The target is a polyketide cyclase / dehydrase and lipid transport protein from Gammaproteobacteria.

Target sequence: MPSIEHDMLFPAAPEEVFALLRRVDEFPRYADAVESVTALDEVTYRWKVKTNGMSFSWDVAIVEEEAPTKLSWASRSGIPNTGRYRLFAVPGGTRVRLVIEYHLPSKLLDKTVGRVAKPIISHISGQAFERVRRALIQDKQKQEQTTCA

Starting minibinder sequence: DFEYLDKFFFSREAFLRELLRIYLIAKEEIKEEYGEGISEEELERRLKKNFGEEMVKYAKDFLKKLQ

The predicted pose of the binder on its target:
């Protein structure tokens, strides 16, 4: 079963990182390709991604949530997929492991879809990591400035 | 960011060619599993279930353009 795996390091405590990841509807702020993420209910979200002038949408639902270490989802529409974040406290912050698995009827389709999806997801994840990391740093600098005043 | 992906991995046309390739592979696999007599409505329903309406639409539109 094909999977896409990324490790990301954030300079913040697991509770802070988890809270940011849990605000799923704010994800477009951190990735240009993500046009919108709209809550359909407390756990279900509609994602819209724009690439090459084309738009794609799918629905995902949170199926497991254990703050601050684990958040998992499963697709409800579009290409069948499951995914999860796992958060680990490490020196200097939090390590986040992202795993996305997609489920298609054949190995040929899995391989063909994976070849297209992997670079796109890697780019989106990298951009989001950098922007979330920068936002966390900026928030800490603002807190220090306010406290010193 | 998407400009980098377009430049390095996919132009719009290259991306559409990949979507069409996925569409055609999936179409043949459904026919092999359910028989060549499968209705067009059922075939399309299964394609949309596995890939979403947008991918199927873009692949079909691109195929029409090539014909």
């Amino acid at each position: 079963m094909p999977s896409i795996e990324h490790d990301m390091l954030f300079p913040a405590a697991p509770e802070e990182v988890f809270a940011l990841l849990r605000r799923v509807d704010e994800f477009p702020r951190y990735a240009d390709a993500v046009e919108s993420v709209t809550a359909l209910d407390e756990v279900t979200y509609r994602w819209k991604v724009k690439t090459n002038g084309m738009s794609f949408s799918w629905d995902v639902a949170i199926v497991e949530e254990e703050a601050p270490t684990k958040l998992s989802w499963a697709s409800r529409s579009g290409i069948p997929n499951t995914g999860r974040y796992r958060l680990f406290a490490v020196p200097g912050g939090t390590r986040v492991r992202l795993v996305i698995e997609y489920h298609l009827p054949s190995k040929l389709l899995d391989k063909t879809v994976g070849r297209v999806a992997k670079p796109i997801i890697s780019h989106i994840s990298g951009q989001a990591f950098e922007r979330v990391r920068r936002a966390l740093i900026q928030d800490k600098q603002k807190q220090e400035q306010t406290t010193c005043a | 960011d998407f400009e980098y992906l377009d430049k390095f991995f996919f132009s719009r046309e290259a991306f559409l060619r990949e979507l069409l390739r996925i569409y055609l592979i999936a179409k043949e696999e459904i026919k092999e599993e359910y028989g060549e007599g499968i209705s067009e409505e059922e075939l399309e329903r299964r394609l949309k279930k596995n890939f979403g309406e947008e991918m199927v639409k873009y692949a079909k539109d691109f195929l029409k353009k090539l014909q």

Every structure and binding outcome here comes from computation, not measurement.

## Mutant 1

With Leu16 to Arg and Glu54 to Gln included, the binder is predicted to underperform the starting design, which remains the current lead. In binder helix 2, Arg16 rests against target Met54, as leucine does. In helix 4, Gln54 stays on target Phe56 but lacks the glutamate's hydrogen bonds to target Ser57. Binder Arg12 and Leu19 also lose their packing on target Met54 and Phe56, respectively, suggesting a looser fit along this strand.

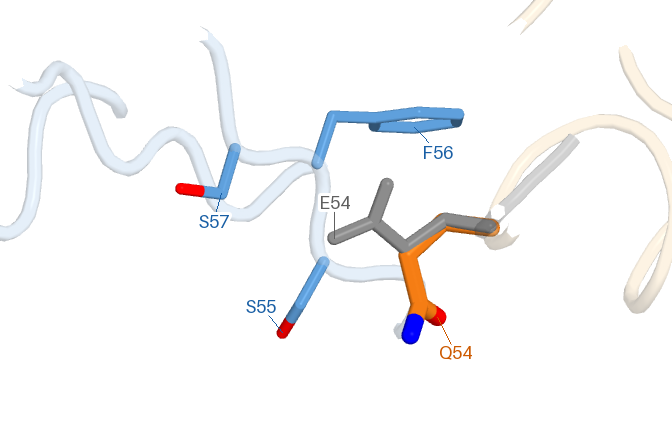
Glu54 to Gln beside target Ser55, Phe56 and Ser57, with the old side chain gray, the new one orange and target residues blue. These views use one predicted model apiece and draw its polar contacts as dashes; some don't hold up in repeat predictions, and the text doesn't count them.

## Mutant 2

For the mutant with Phe10 to Leu and Phe51 to Lys, predicted affinity declines sharply. In the current lead, loop residue Phe10 contacts target Val116, and Phe51 in helix 3 covers target Leu104 and Leu109. The mutant cannot be placed reliably on the target, but putting a charge against two leucines is a likely cost.

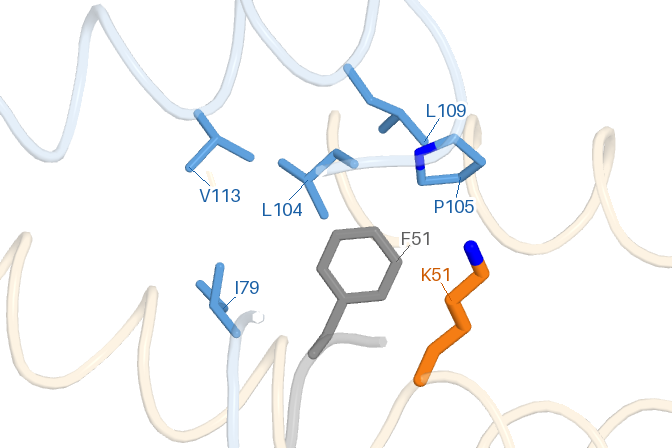
Phe51 to Lys, overlaid on the earlier pose, near target Ile79, Leu104 and Leu109.

## Mutant 3

Carrying Asn50 to Ile and Phe51 to Trp, both in helix 3, the modelled complex appears less stable than that of the current lead. Binder Asn50 only grazes the target, whereas Ile50 forms a backbone hydrogen bond with target Ile79. The larger Trp51 keeps target Leu104 and Leu109 and adds Ile79 and Val113. These gains do not explain the decline.

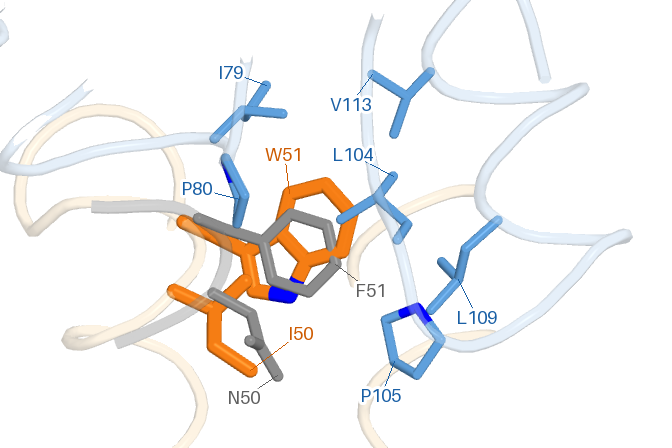
Asn50 to Ile and Phe51 to Trp among target Ile79, Leu104, Leu109 and Val113.

## Mutant 4

Evaluated together, Asp1 to Met, Ala26 to Trp and Met55 to Gly greatly hurt predicted binding, leaving no dependable pose. Replacing binder Asp1 should relieve repulsion from target Asp32. However, tryptophan may not fit where the small Ala26 of helix 2 meets target Leu109. Binder Met55 hardly reaches target Phe56, but a flexible glycine there could weaken helix 4.

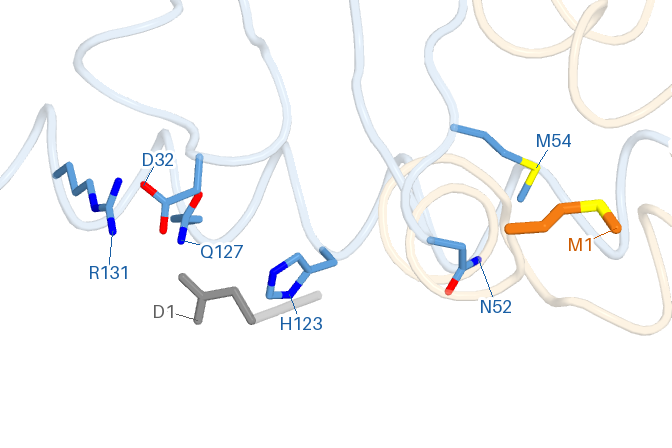
Asp1 to Met, overlaid on the earlier pose, near target Asp32, His123 and Gln127.

## Mutant 5

For the binder carrying Gly52 to Glu and Glu54 to Asp, predicted association is strongly disfavored relative to the current lead. Binder Gly52, in a loop skimming target Gly78, may allow a turn that other residues resist. The shorter Asp54 may miss the glutamate's contacts with target Phe56 and Ser57. The mutant's pose is too uncertain to check either idea.

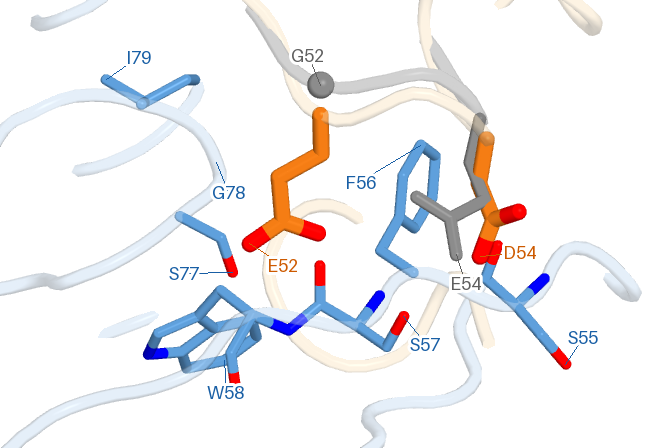
Gly52 to Glu and Glu54 to Asp, overlaid on the earlier pose, near target Phe56, Ser57 and Gly78.

## Mutant 6

As long as Asp6 to Asn and Phe10 to Pro are included, the binder is expected to outbind the current lead. In helix 1, Asp6 only brushes target Asn52, whereas the neutral Asn6 hydrogen-bonds to it. Pro10 gives up the ring's contact with target Val116 but may stiffen the binder loop. Binder Asp1 also gains contacts with target Thr51, Asn52 and Gly53. Neither substitution can be credited alone, and both are carried forward.

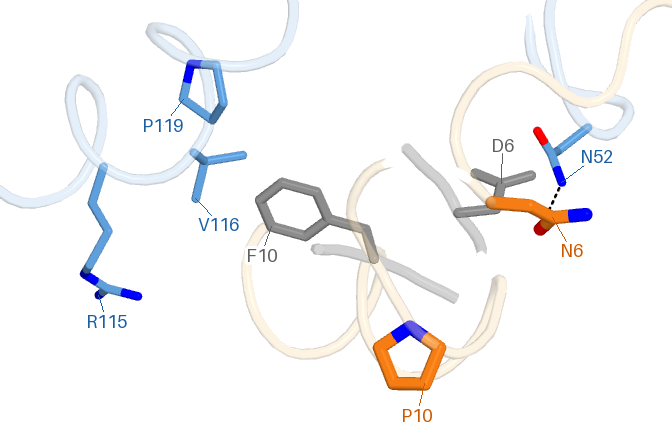
Asp6 to Asn and Phe10 to Pro with target Asn52, Val116 and Pro119.

## Mutant 7

With Leu5 to Phe and Ile22 to Leu, computed affinity falls steeply. In helix 1, Leu5 packs against target Thr51 and Asn52 and hydrogen-bonds to both through its backbone. Phe5 loses those bonds and lies against target Thr51, Ile120 and His123. In helix 2, Leu22 keeps target Val113 but trades Val116 for Thr112. The new packing may be a poor replacement for the old.

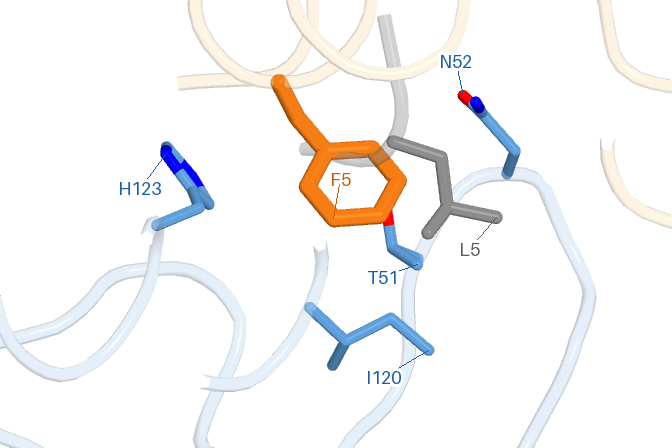
Leu5 to Phe, with the old binder overlaid on the new pose, near target Thr51, Asn52, Ile120 and His123.

## Mutant 8

Carrying Tyr4 to Phe, Arg17 to Tyr and Asn50 to Glu, the predicted complex appears less stable than that of the current lead. In helix 1, Phe4 preserves the ring's packing but loses hydrogen bonds to target Thr51, His123 and Ile124, so the missing hydroxyl may contribute. Binder position 17 makes no lasting contact either way, while Glu50 settles against target Pro80.

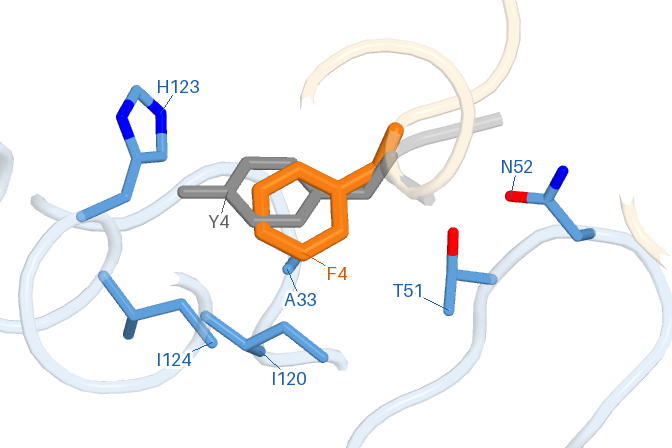
Tyr4 to Phe among target Ala33, Thr51, His123 and Ile124.

## Mutant 9

Evaluated together, Glu18 to Gly, Tyr58 to Gln and Leu63 to Glu help predicted binding. In helix 2, Gly18 forfeits a salt bridge to target Arg115 and most contact with Val116. In helix 4, Gln58 keeps target Met54 but loses Phe56 and a hydrogen bond to the Ser55 backbone. Binder position 63 has no steady partner before or after.

These local losses do not explain the gain, which may come from a shift of the whole binder. Its Phe2 now meets target Asp7, its Asn6 meets target Gly126, and its Phe9 meets target Thr51. All three substitutions join the current lead.

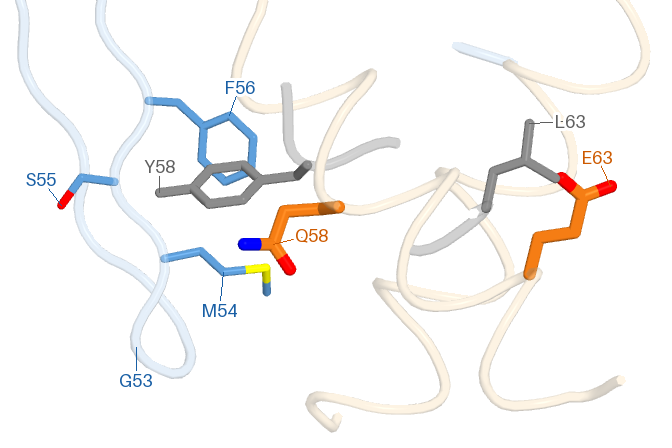
Tyr58 to Gln and Leu63 to Glu, shown with target Met54, Ser55 and Phe56.

## Mutant 10

For the binder carrying Gly18 to Phe and Arg21 to Leu, modelled association is heavily disfavored relative to the current lead, and no clear pose emerges. In helix 2, Arg21 lies on target Thr112 close to target Arg115, so leucine should remove a repulsion. Any benefit may be outweighed by losing the long arginine or by forcing a ring into the space where Gly18 skirts target Val116.

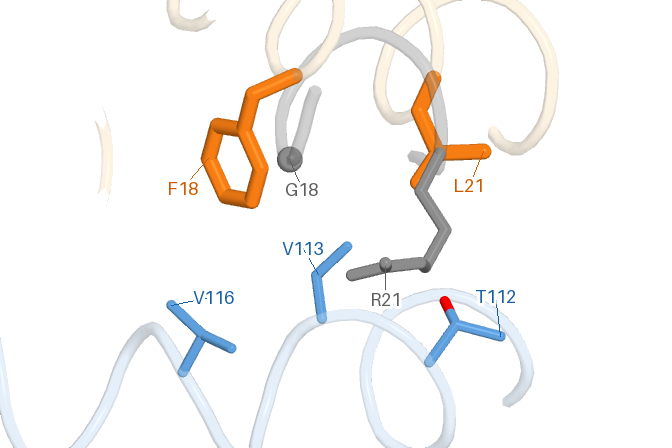
Gly18 to Phe and Arg21 to Leu near target Thr112, Val113 and Val116.

## Mutant 11

With Phe15 to Leu and Gln58 to Tyr included, the binder is predicted to fall far short of the current lead. Phe15 in helix 2 bridges target Met54 and Phe56 on a strand and Val116 and Ile120 on a helix. Tyr58 restores the starting residue where Gln58 meets target Met54. The new pose is unresolved, but leucine is plausibly too small to span that bridge.

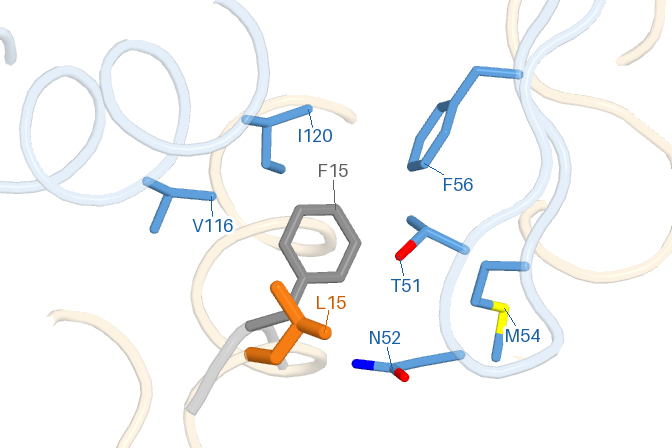
Phe15 to Leu among target Met54, Phe56, Val116 and Ile120.

## Mutant 12

For the mutant with Ile22 to Phe, Ala26 to Lys and Phe51 to Asn, predicted affinity drops sharply. Binder Ile22 normally contacts target Thr112, Val113 and Val116, while binder Ala26 and Phe51 converge on target Leu109. No trustworthy pose results. Added bulk, charge and polarity could each disturb this largely nonpolar patch.

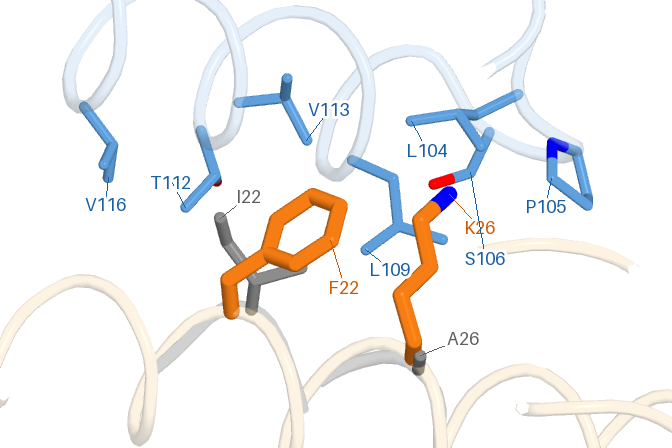
Ile22 to Phe and Ala26 to Lys, overlaid on the earlier pose, near target Leu109, Thr112 and Val113.

## Mutant 13

Carrying Phe15 to Leu and Glu29 to Asn, the modelled complex appears far less stable than that of the current lead, and its geometry is uncertain. In helix 2, Glu29 hydrogen-bonds to target Ser106 and lies against Leu109, which the shorter asparagine may not reach. A second large decline involving Leu15 points to the binder's lost ring, although neither mutant isolates it.

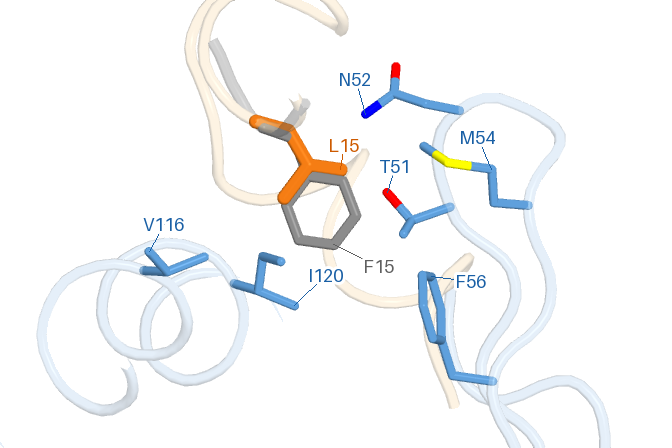
Phe15 to Leu, overlaid on the earlier pose, near target Met54, Phe56, Val116 and Ile120.

## Mutant 14

Evaluated as a pair, Asn50 to Met and Met55 to Trp severely hurt computed binding. In the current lead, Asn50 rests on target Leu104 and Met55 just brushes target Phe56. Larger side chains might crowd binder helices 3 and 4, but without a reliable pose the cause stays open.

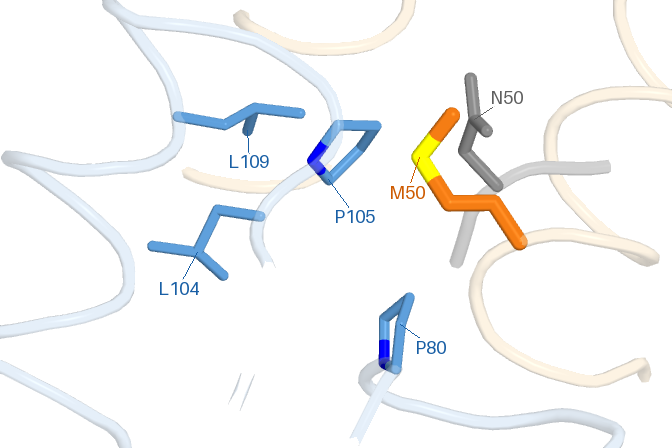
Asn50 to Met near target Pro80, Leu104 and Pro105.

## Mutant 15

For the binder carrying Arg12 to Glu and Lys49 to Gln, predicted association is much less favorable than for the current lead. Arg12 in helix 2 holds target Asn52 through packing and hydrogen bonds, whereas Lys49 in helix 3 scarcely meets target Gly78. The charge reversal at position 12 is therefore the likelier cause, though the new contacts cannot be assigned.

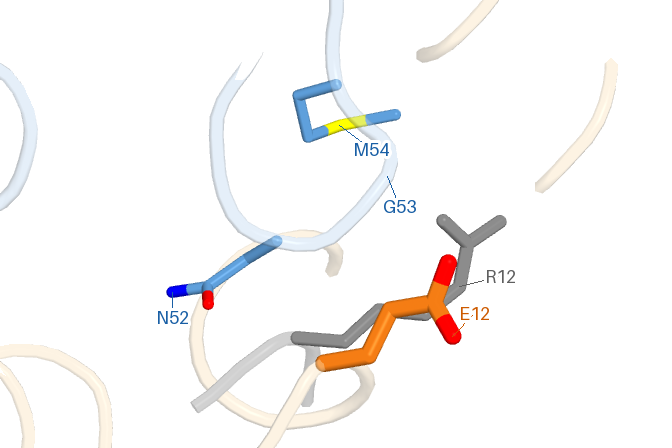
Arg12 to Glu beside target Asn52, Gly53 and Met54.

## Mutant 16

As long as Phe15 to Trp, Leu16 to Tyr and Asn50 to Trp are included, the binder is expected to trail the current lead by a wide margin. Binder Phe15 and Leu16 share target Met54, and binder Asn50 meets target Leu104. Each replacement is bulkier, so overpacking is a reasonable inference, although no settled pose confirms it.

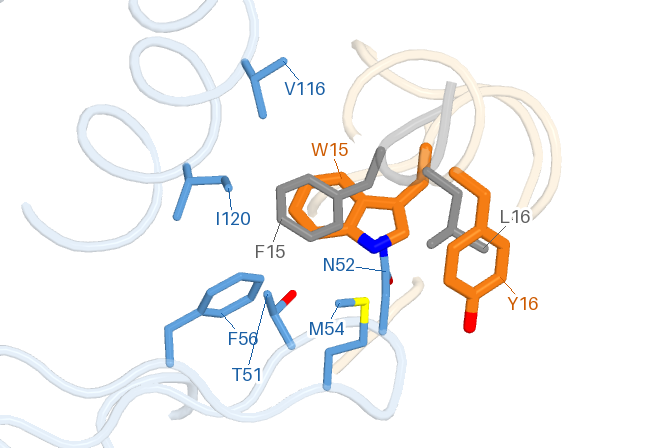
Phe15 to Trp and Leu16 to Tyr near target Met54, Phe56, Val116 and Ile120.

## Mutant 17

With Leu5 to Tyr, Phe51 to Asn and Glu54 to Leu, modelled affinity declines greatly. In the current lead, Leu5 touches target Ser122, Glu54 touches target Phe56, and Phe51 sits among target Ile79, Leu104 and Leu109. The mutant's placement is unclear, but a small, polar Asn51 would probably leave that hydrophobic cluster poorly covered.

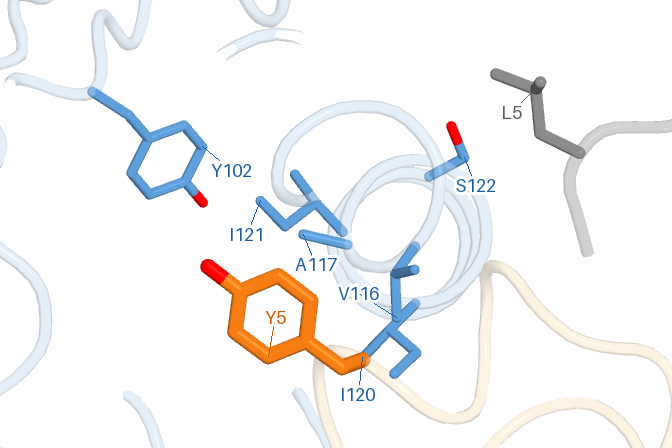
Leu5 to Tyr, overlaid on the earlier pose, near target Ile120, Ile121 and Ser122.

## Mutant 18

Carrying Asn6 to Arg, Ile25 to Leu and Asn50 to Glu, the predicted complex appears much less stable than that of the current lead and has no well-defined pose. Binder Asn6 fits against target Gly126 and hydrogen-bonds to the Gln127 backbone, where arginine may be too long. In helix 2, Leu25 changes the branching presented to target Leu108, Leu109 and Thr112. Binder Glu50 could also bring an unsuitable charge near target Leu104.

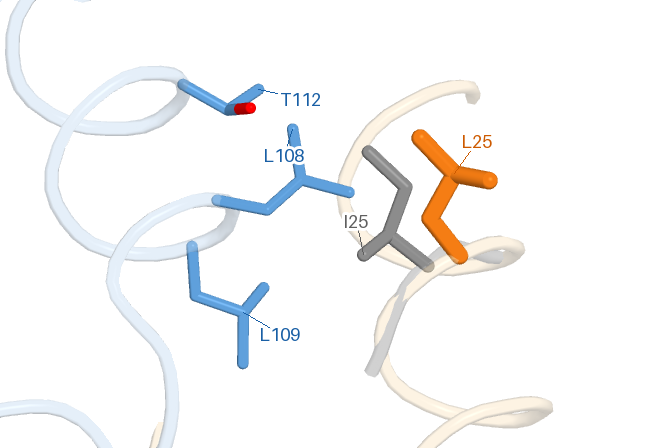
Ile25 to Leu, overlaid on the earlier pose, near target Leu108, Leu109 and Thr112.

## Mutant 19

Evaluated together, the loop substitutions Phe8 to Trp and Phe9 to Gln hurt predicted binding. Binder position 8 only grazes target Pro119 with either ring. Binder Phe9 packs against target Thr51, Ile120 and His123, whereas Gln9 makes only glancing contact with target Thr51 and Asn52. Losing this aromatic packing probably contributes, and binder Phe2, Pro10 and Asn50 lose contacts as well.

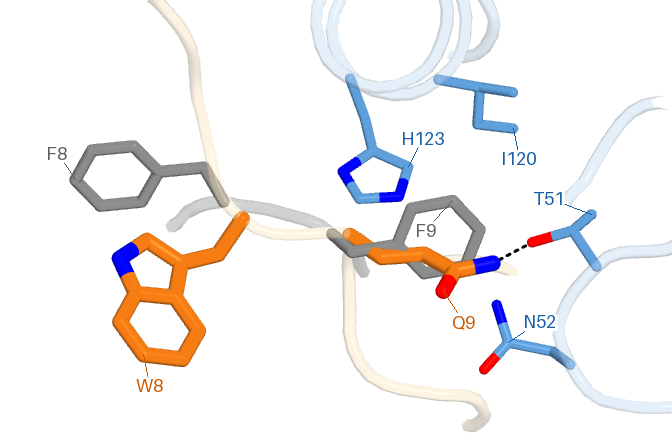
Phe8 to Trp and Phe9 to Gln with target Thr51, Asn52, Ile120 and His123.

## What the target favors

The best design is mutant 9, which is predicted to bind far better than the start. It carries Asp6 to Asn, Phe10 to Pro, Glu18 to Gly, Tyr58 to Gln and Leu63 to Glu.

Final sequence: DFEYLNKFFPSREAFLRGLLRIYLIAKEEIKEEYGEGISEEELERRLKKNFGEEMVKQAKDFEKKLQ

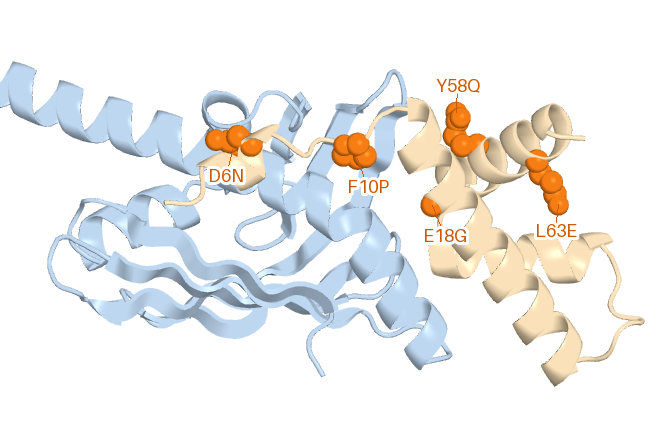
The final complex, with the target pale blue, the binder pale orange and side chains that differ from the start as orange spheres.

Every mutant combines substitutions, so preferences at single positions are inferences. The predictions favor a hydrophobic interface anchored by binder phenylalanines. Phe15 spans target Met54, Phe56, Val116 and Ile120. Phe51 covers target Ile79, Leu104 and Leu109, and Phe9 meets target Thr51, Ile120 and His123. Along binder helix 2, the branched Ile22 and Ile25 and the small Ala26 suit the target's helical surface from Leu108 to Val116.

Around this core, the predictions favor polar binder residues that form hydrogen bonds: Asn6 to the backbone of target Gln127, Arg12 to target Asn52, and Glu29 to target Ser106. They also favor keeping binder Glu54 against target Phe56, along with the compact Pro10 and Gly18. A salt bridge to target Arg115 appears dispensable.

The predictions disfavor designs that shrink or enlarge binder Phe15, put polar side chains at positions 9 or 51, reverse the charge at position 12, or add bulk at positions 5, 18, 26 or 50. On this surface, side chains of matching size and polarity appear to serve better than larger ones that simply touch more of the target.